# Mutating a minibinder against a Sphingomonas JAB domain-containing protein

Target, a JAB domain-containing protein from Sphingomonas: MPARAWSGELIRRFGSLGGVVDATSAAIARASSVEAAELILAHRALLEHSLRDRAAERAINASGAELRDYLVATMGDARTERLRVLYLDAGNRLLGTEEFTQGSPTSVQVAPRTILKRAFEFQAVGVILVHNHPGGDSRASPSDIRFTRAVASAGAALGIALHDHLIVAGGTCTSLRAAGAFQ

Starting binder: SEPEEMLREARRRGFSPAQYDALAEVMLFFAQVDIALLAFAPEELDDPEELFRDAFAYLEIVREISPELREKAEINLRILRKVRREYEAR

A model of the two together, with the target as the first chain:
């Protein structure tokens, strides 16, 4: 089967190239780092065939009201702190998401290197961090700011842009980039 | 250590040459993540020594398993040694 006929077959099997990417991204999210190497090899082969179809997927606007309304609706009333990470391609299209739960009353227990390693495994060049404050205060804690700066500065050196860190508290969503907490 | 565990698991699974090349790419990038954090955000790290150990181990393994990435591993080792010296001077 010629290479072009093969990529057409994959589209028919999975319904869309977005569906192929999402399935591979979910498998990577559950895999060990060794399994992730296997999946990254397979995902790169499929991704090379899917790049043209991604133009149809909606780009995520980190400063857009649509995203903020969605995050307020889905995280604003959460009783525990969670960090949600959106992994984005160069066109700001969603490659995958992860959620991490609290390790302490005031912070989510995840290391900056975990986010950056996961970004590579998703083949992401952009990241949006989102977490909620159950107490209703949308201001970043000092530890939130330090975590954000570490991801931003190390990410920039790696070609992974931190587009924003959004804090959701009740009905509000606060941008740490707009507040000047990181660059 | 995570780098050694990854290599042991790849051996257990009987990785092909192409799979070892993919593993080396993963390990090289993981070393670069650790280096970037050590260089740009050392005060934000709970255990910088773990990152140093892991980064050195990643790069030594990449040098051993991937002829294609050996030169990049050498360059990153030189950077990591410089980052180590600067960290110790603090």
């Amino acid at each position: 089967m010629p290479a072009r006929a093969w990529s057409g077959e994959l589209i028919r099997r999975f319904g869309s190239l977005g569906g192929v990417v999402d399935a591979t991204s979910a498998a990577i999210a559950r895999a060990s780092s060794v399994e992730a190497a296997e999946l990254i090899l397979a995902h790169r082969a499929l991704l090379e065939h899917s790049l043209r179809d991604r133009a149809a997927e909606r780009a995520i606007n980190a400063s857009g009201a649509e995203l903020r309304d969605y995050l307020v609706a889905t995280m604003g009333d959460a009783r525990t702190e969670r960090l949600r990470v959106l992994y984005l391609d160069a066109g700001n299209r969603l490659l995958g998401t992860e959620e991490f739960t609290q390790g302490s009353p005031t912070s989510v227990q995840v290391a900056p290197r975990t986010i950056l390693k996961r970004a590579f495994e998703f083949q992401a060049v952009g990241v949006i961090l989102v977490h909620n404050h159950p107490g209703g205060d949308s201001r970043a804690s000092p530890s939130d700011i330090r975590f954000t700066r570490a991801v931003a500065s190390a990410g920039a050196a790696l070609g992974i842009a931190l587009h924003d860190h959004l804090i959701v508290a009740g009905g509000t969503c606060t941008s740490l980039r707009a507040a000047g907490a990181f660059q | 250590s995570e780098p050694e565990e990854m290599l042991r698991e790849a051996r257990r699974r009987g990785f092909s040459p192409a799979q070892y090349d993919a593993l080396a790419e993963v390990m090289l990038f993981f070393a670069q993540v650790d280096i970037a954090l050590l260089a740009f955000a050392p005060e934000e790290l709970d255990d910088p020594e773990e990152l140093f150990r892991d980064a050195f181990a990643y790069l030594e393994i990449v040098r051993e398993i991937s002829p294609e990435l050996r030169e990049k591993a050498e360059i990153n080792l030189r950077i990591l040694r410089k980052v180590r010296r600067e960290y110790e001077a603090r």

All structures and outcomes here were computed, and none was measured at the bench.

## V26L/F30A/L37M/L51F

This mutant was expected to bind far more weakly than the starting design. It had no reliable pose. Originally, binder Val26 had rested on target Phe120, Phe30 on Lys117, and Leu37 and Leu51 on Arg113. No single mutation could be blamed.

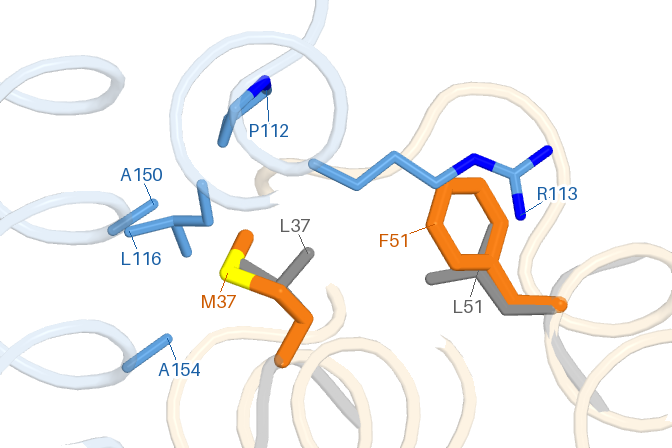
L37M/L51F overlaid on the earlier pose near target Pro112, Arg113 and Leu116, with old side chains gray, new ones orange and target residues blue. The close-ups each come from a single predicted structure, whose polar contacts are dashed; some don't hold up in repeat predictions, and the text doesn't count them.

## Q32L/F40M/E44R

Q32L/F40M/E44R was flagged for a large predicted affinity loss, and its placement was uncertain. Binder Gln32 had grazed target Leu158, Phe40 had lain against Ala157, and Glu44 against Arg146. An arginine facing Arg146 may have been repelled.

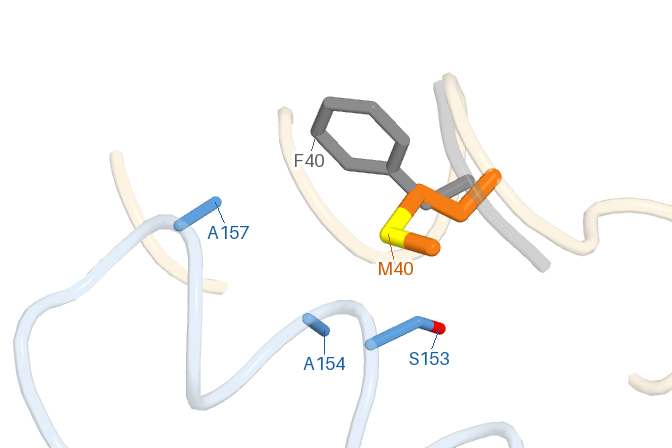
F40M overlaid on the earlier pose near target Ser153, Ala154 and Ala157.

## F40H

With F40H, the complex was predicted to form more readily, making this the best design so far. Binder residue 40 shifted its contact from target Ala157 to Ser153, and binder Ala22 gained target Leu41. A smaller, more polar ring plausibly suited the serine.

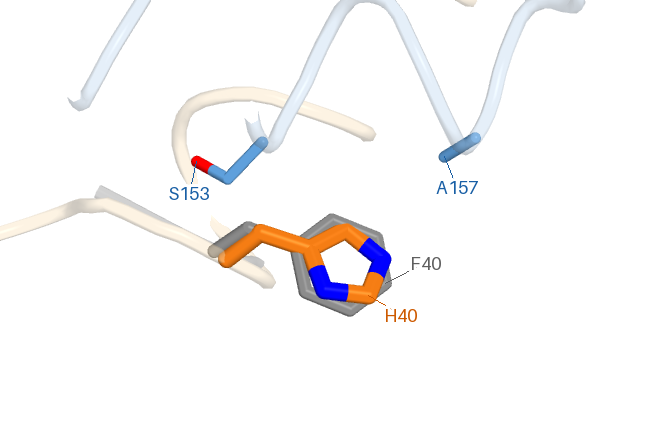
F40H with target Ser153 and Ala157.

## A36S

With A36S, modelled binding held steady, and the mutation was not kept. Binder Ser36 retained the alanine's packing against target Ala154 and Leu158 and added a hydrogen bond to the Ala154 backbone. That bond perhaps only repaid the cost of burying a hydroxyl.

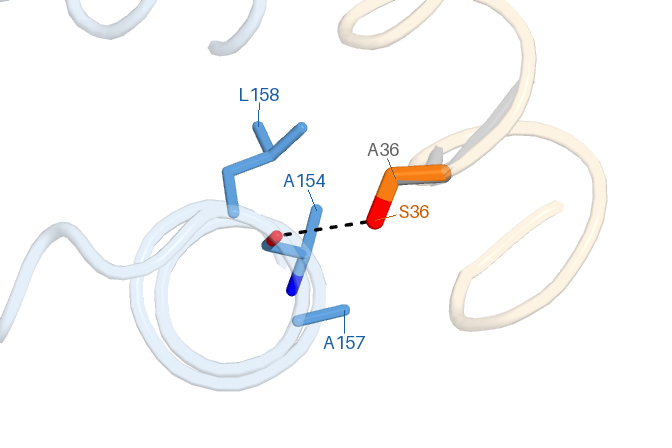
A36S with target Ala154, Ala157 and Leu158.

## F30E

F30E was expected to bind far more weakly than the best design so far, and gave no dependable pose. Binder Phe30 had covered target Ser33, Lys117 and Glu121. Glutamate probably failed to replace the ring's broad surface, and may have repelled Glu121.

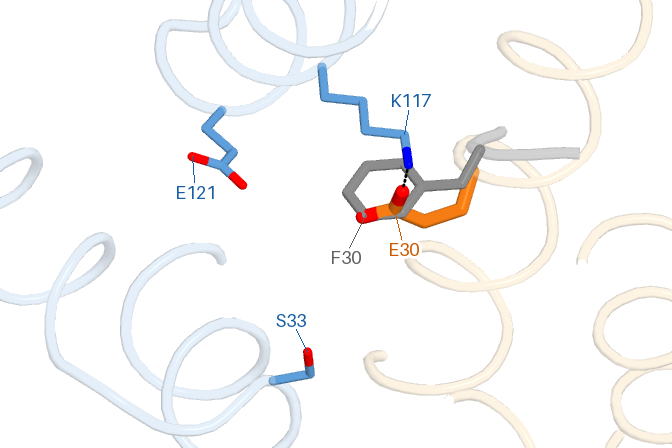
F30E with target Ser33, Lys117 and Glu121.

## E2Q/E9Q/F29M/E50I

This mutant was flagged for a large predicted drop in affinity. Binder Gln2 traded a salt bridge with target Lys117 for a hydrogen bond to Ser33, and Ile50 could not sustain the bridge to Arg113. Binder Met29 kept target Phe120 but lost Leu158 and Ile160, while Gln9 stayed on Val34. Elsewhere, binder Met6 left target Val34, and Asp34 gained a bridge to Lys117. The removal of acids facing basic residues may have contributed.

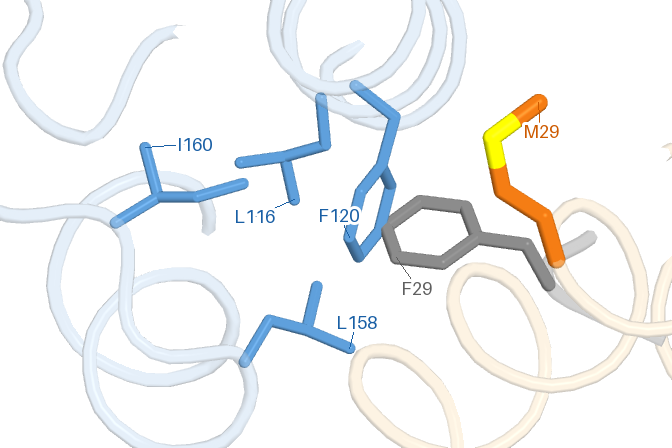
F29M with target Phe120, Leu158 and Ile160.

## A18M/L23A/V33I

After A18M/L23A/V33I, the complex was predicted to form about as readily, and the mutations were dropped. Binder Ile33 matched valine's contacts with target Arg113, Leu116, Lys117 and Leu158. Binder Met18 reached target Met1, and Ala23 still only brushed Ala37. Salt bridges from binder Arg13 to target Glu35 and from Glu50 to Arg113 disappeared, possibly offsetting any gain.

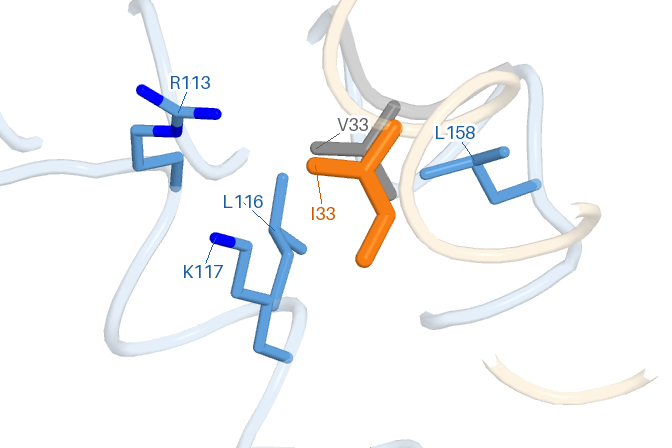
V33I with target Arg113, Leu116, Lys117 and Leu158.

## E25K/F30S/V33G/E44D

With these mutations, predicted binding weakened sharply and the pose became uncertain. Binder Glu25 and Glu44 had formed salt bridges with target Arg44 and Arg146, respectively, while Phe30 and Val33 had packed around Lys117. Charge reversal, a shorter acid and lost hydrophobic bulk were all plausible causes.

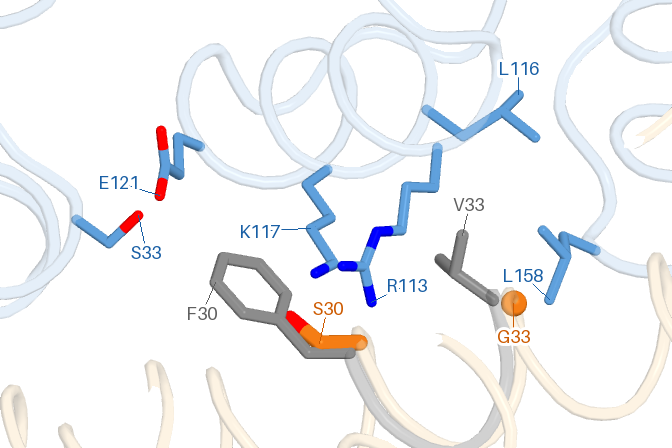
V33G/F30S overlaid on the earlier pose near target Leu116, Lys117 and Glu121.

## A36K

One would have expected A36K to bind far more weakly than the best design so far. No credible pose emerged. Binder Ala36 had nestled against target Ala154 and Leu158, a nonpolar spot that accepted serine but probably had no room for a long, charged side chain.

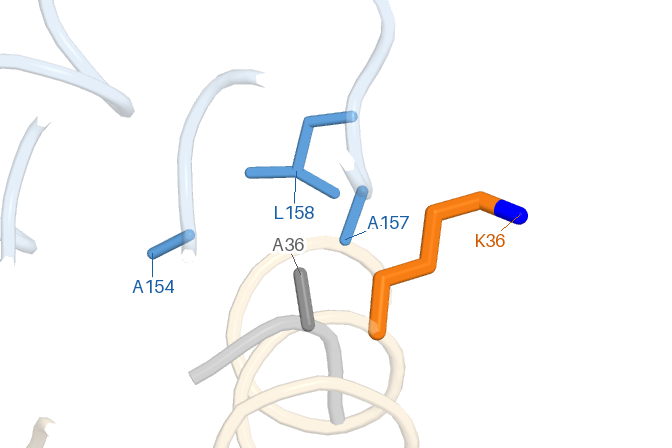
A36K with target Ala154, Ala157 and Leu158.

## F29W/A36E/E50H/Y58F

This mutant was flagged for a steep predicted affinity loss, without a settled pose. Binder Phe29 had contacted target Phe120, Leu158 and Ile160, Glu50 had paired with Arg113, and Tyr58 had skimmed Lys117. A36E again put charge into a tight site, a likely but unisolated cause.

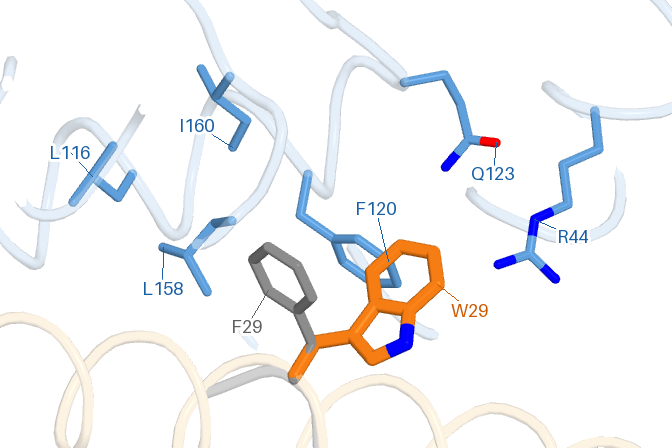
F29W overlaid on the earlier pose near target Phe120, Leu158 and Ile160.

## Q19N/D34Y/E44D/E50K

With Q19N/D34Y/E44D/E50K, the complex was predicted to form much less readily, and its geometry was unresolved. Binder Asp34 and Glu50 had both bridged to target Arg113, so replacing them with tyrosine and lysine probably undermined that pairing. Binder Glu44 had bridged to target Arg146, whereas Gln19 had hardly reached Glu38.

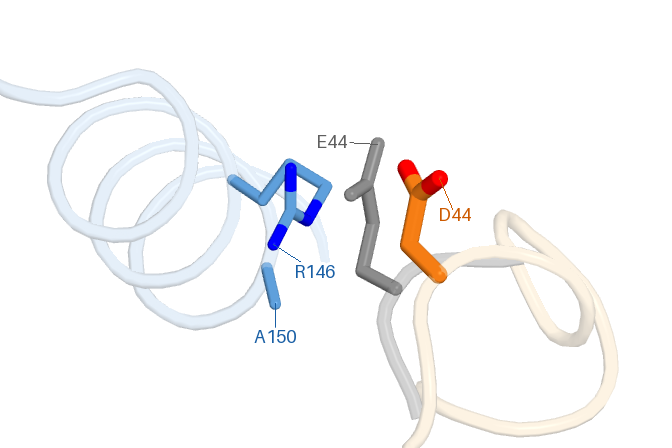
E44D overlaid on the earlier pose near target Arg146 and Ala150.

## E25Y/F30Y/L51H

With E25Y/F30Y/L51H, modelled binding improved, and all three mutations joined F40H in the best design so far. Binder Tyr25 exchanged a salt bridge to target Arg44 for a hydrogen bond and packing, and also reached Phe120. Binder Tyr30 stayed on target Lys117, left Ser33 and hydrogen-bonded to Glu121. Binder His51 remained on target Arg113, and Ala22 gained Ala37. Rings bearing hydroxyls seemed suited to this mixed surface, though the credit could not be divided.

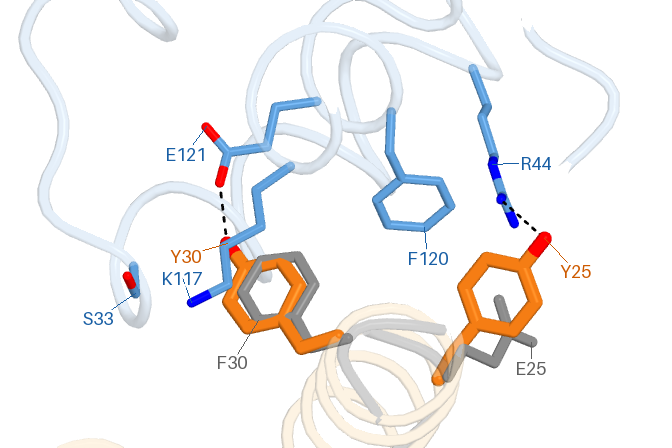
F30Y/E25Y with target Arg44, Lys117, Phe120 and Glu121.

## M6V

M6V was expected to bind more weakly than the best design so far. Binder Met6, in the first helix, had reached target Ser33 and Val34, but valine made no lasting contact. It was probably too short to span the gap.

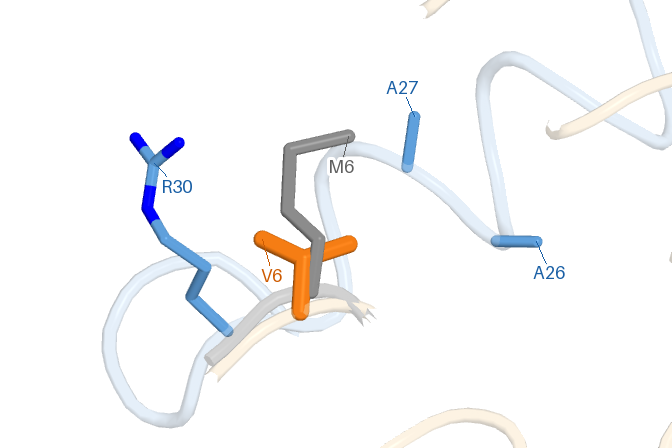
M6V, with the old binder overlaid on the new pose, near target Ala26, Ala27 and Arg30.

## D34G

D34G was flagged for a large predicted affinity loss and could not be placed reliably. It removed binder Asp34's salt bridge to target Arg113. Glycine may also have loosened the second helix, which carried much of the interface.

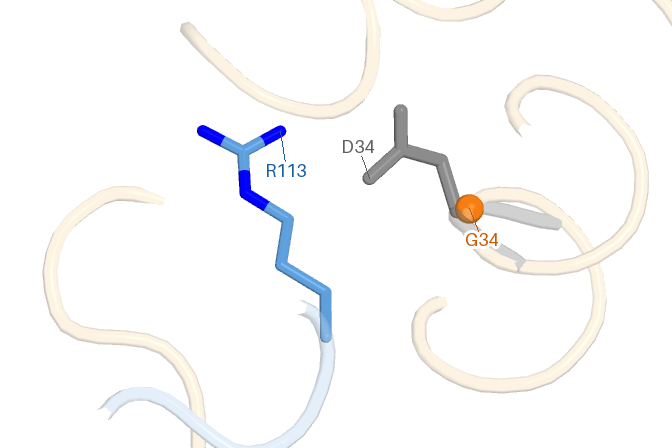
D34G overlaid on the earlier pose near target Arg113.

## A18T/L23I/F29L/L37M

After these mutations, the complex was predicted to form far less readily, with no trustworthy pose. Binder Ala18 and Leu23 had been peripheral, and Phe29 had touched target Phe120 and Leu158. Binder Leu37 had fitted among target Pro112, Arg113, Leu116, Ala150 and Ala154. Flexible methionine may have filled that site poorly, but it was never tried alone.

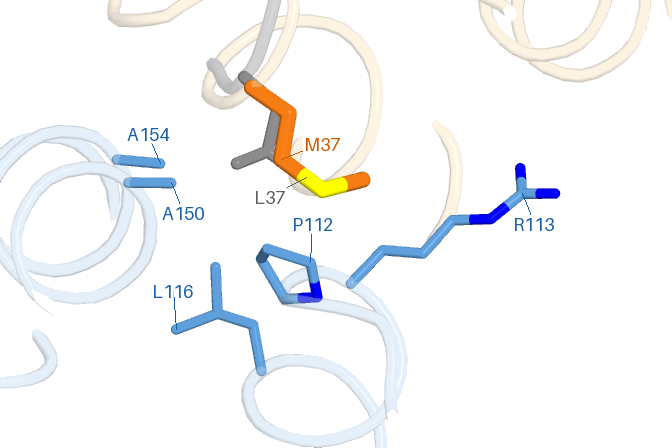
L37M overlaid on the earlier pose near target Pro112, Leu116 and Ala154.

## F15M/A22G/Y30R/D34S

With F15M/A22G/Y30R/D34S, computed binding fell steeply and no clear pose remained. Binder Phe15 had lain on target Val34 and Glu38, and Ala22 on Ala37 and Leu41. The mutant also gave up the binder's ring beside target Lys117 and its Asp34 bridge to Arg113, echoing the costly F30E and D34G.

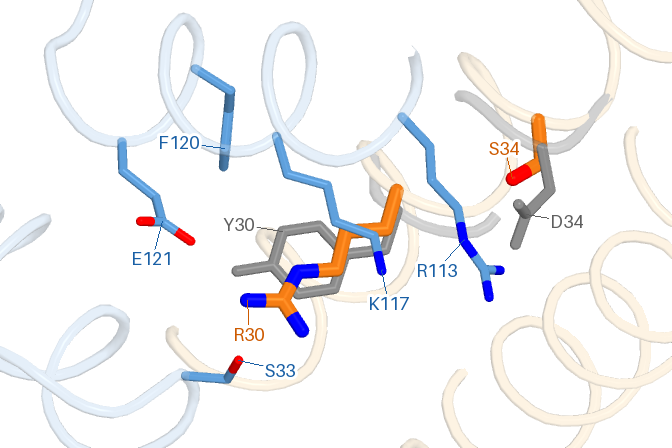
Y30R/D34S overlaid on the earlier pose near target Arg113, Lys117 and Glu121.

## F29G/Q32K/V33I/R63A

This mutant was expected to bind more tightly than the best design so far, and replaced it. Binder Gly29 lost most of the ring's contact with target Phe120 and Leu158, but Tyr30 now packed against Phe120, perhaps using the vacated space. Binder Ile33 added target Lys117, while Tyr25 let go of Arg44. Binder Lys32 only grazed target Leu158, and position 63 stayed off the interface. These contacts did not fully explain the gain.

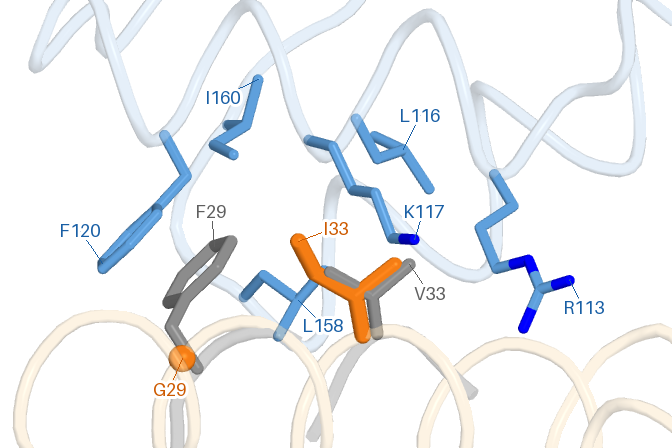
V33I/F29G with target Leu116, Lys117, Phe120 and Leu158.

## The final design

The overall best carried E25Y/F29G/F30Y/Q32K/V33I/F40H/L51H/R63A. It had a confidently modelled interface and was predicted to bind far better than the start.

Final binder: SEPEEMLREARRRGFSPAQYDALAYVMLGYAKIDIALLAHAPEELDDPEEHFRDAFAYLEIVAEISPELREKAEINLRILRKVRREYEAR

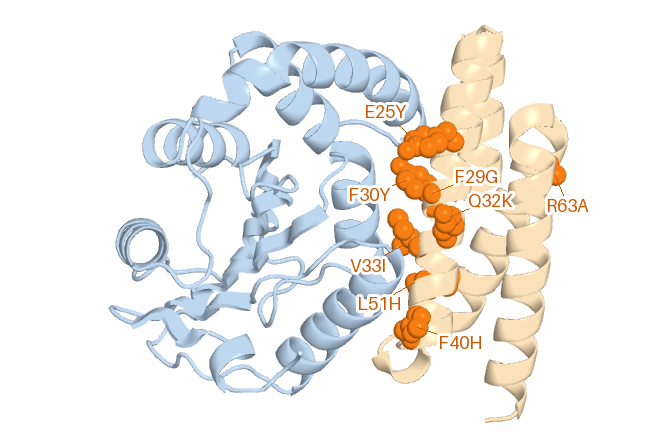
The whole final complex, with the target pale blue, the binder pale orange and side chains that differ from the start as orange spheres.

## What the target wanted

The predictions favored a hydrophobic face on the binder's second helix: valine or isoleucine at 33 and leucine at 37 against target Leu116 and its neighbors, and a small residue at 36 against Ala154 and Leu158. They favored an aromatic ring at 30 over target Lys117, with tyrosine also bonding to Glu121, and histidine over phenylalanine at 40 beside Ser153. Binder Tyr25 lay on target Phe120, and the ring at 29 was dispensable in the final combination.

Acids lined this core. Binder Asp34, Glu50 and Asp54 paired with target Arg113, Glu2 paired with Lys117, and Glu44 lay against Arg146. In the first helix, long Met6 reached target Val34, and Arg13 paired with Glu35 and Glu38.

The clearest changes to avoid, each predicted to weaken binding on its own, were glutamate at 30, glycine at 34, lysine at 36 and valine at 6.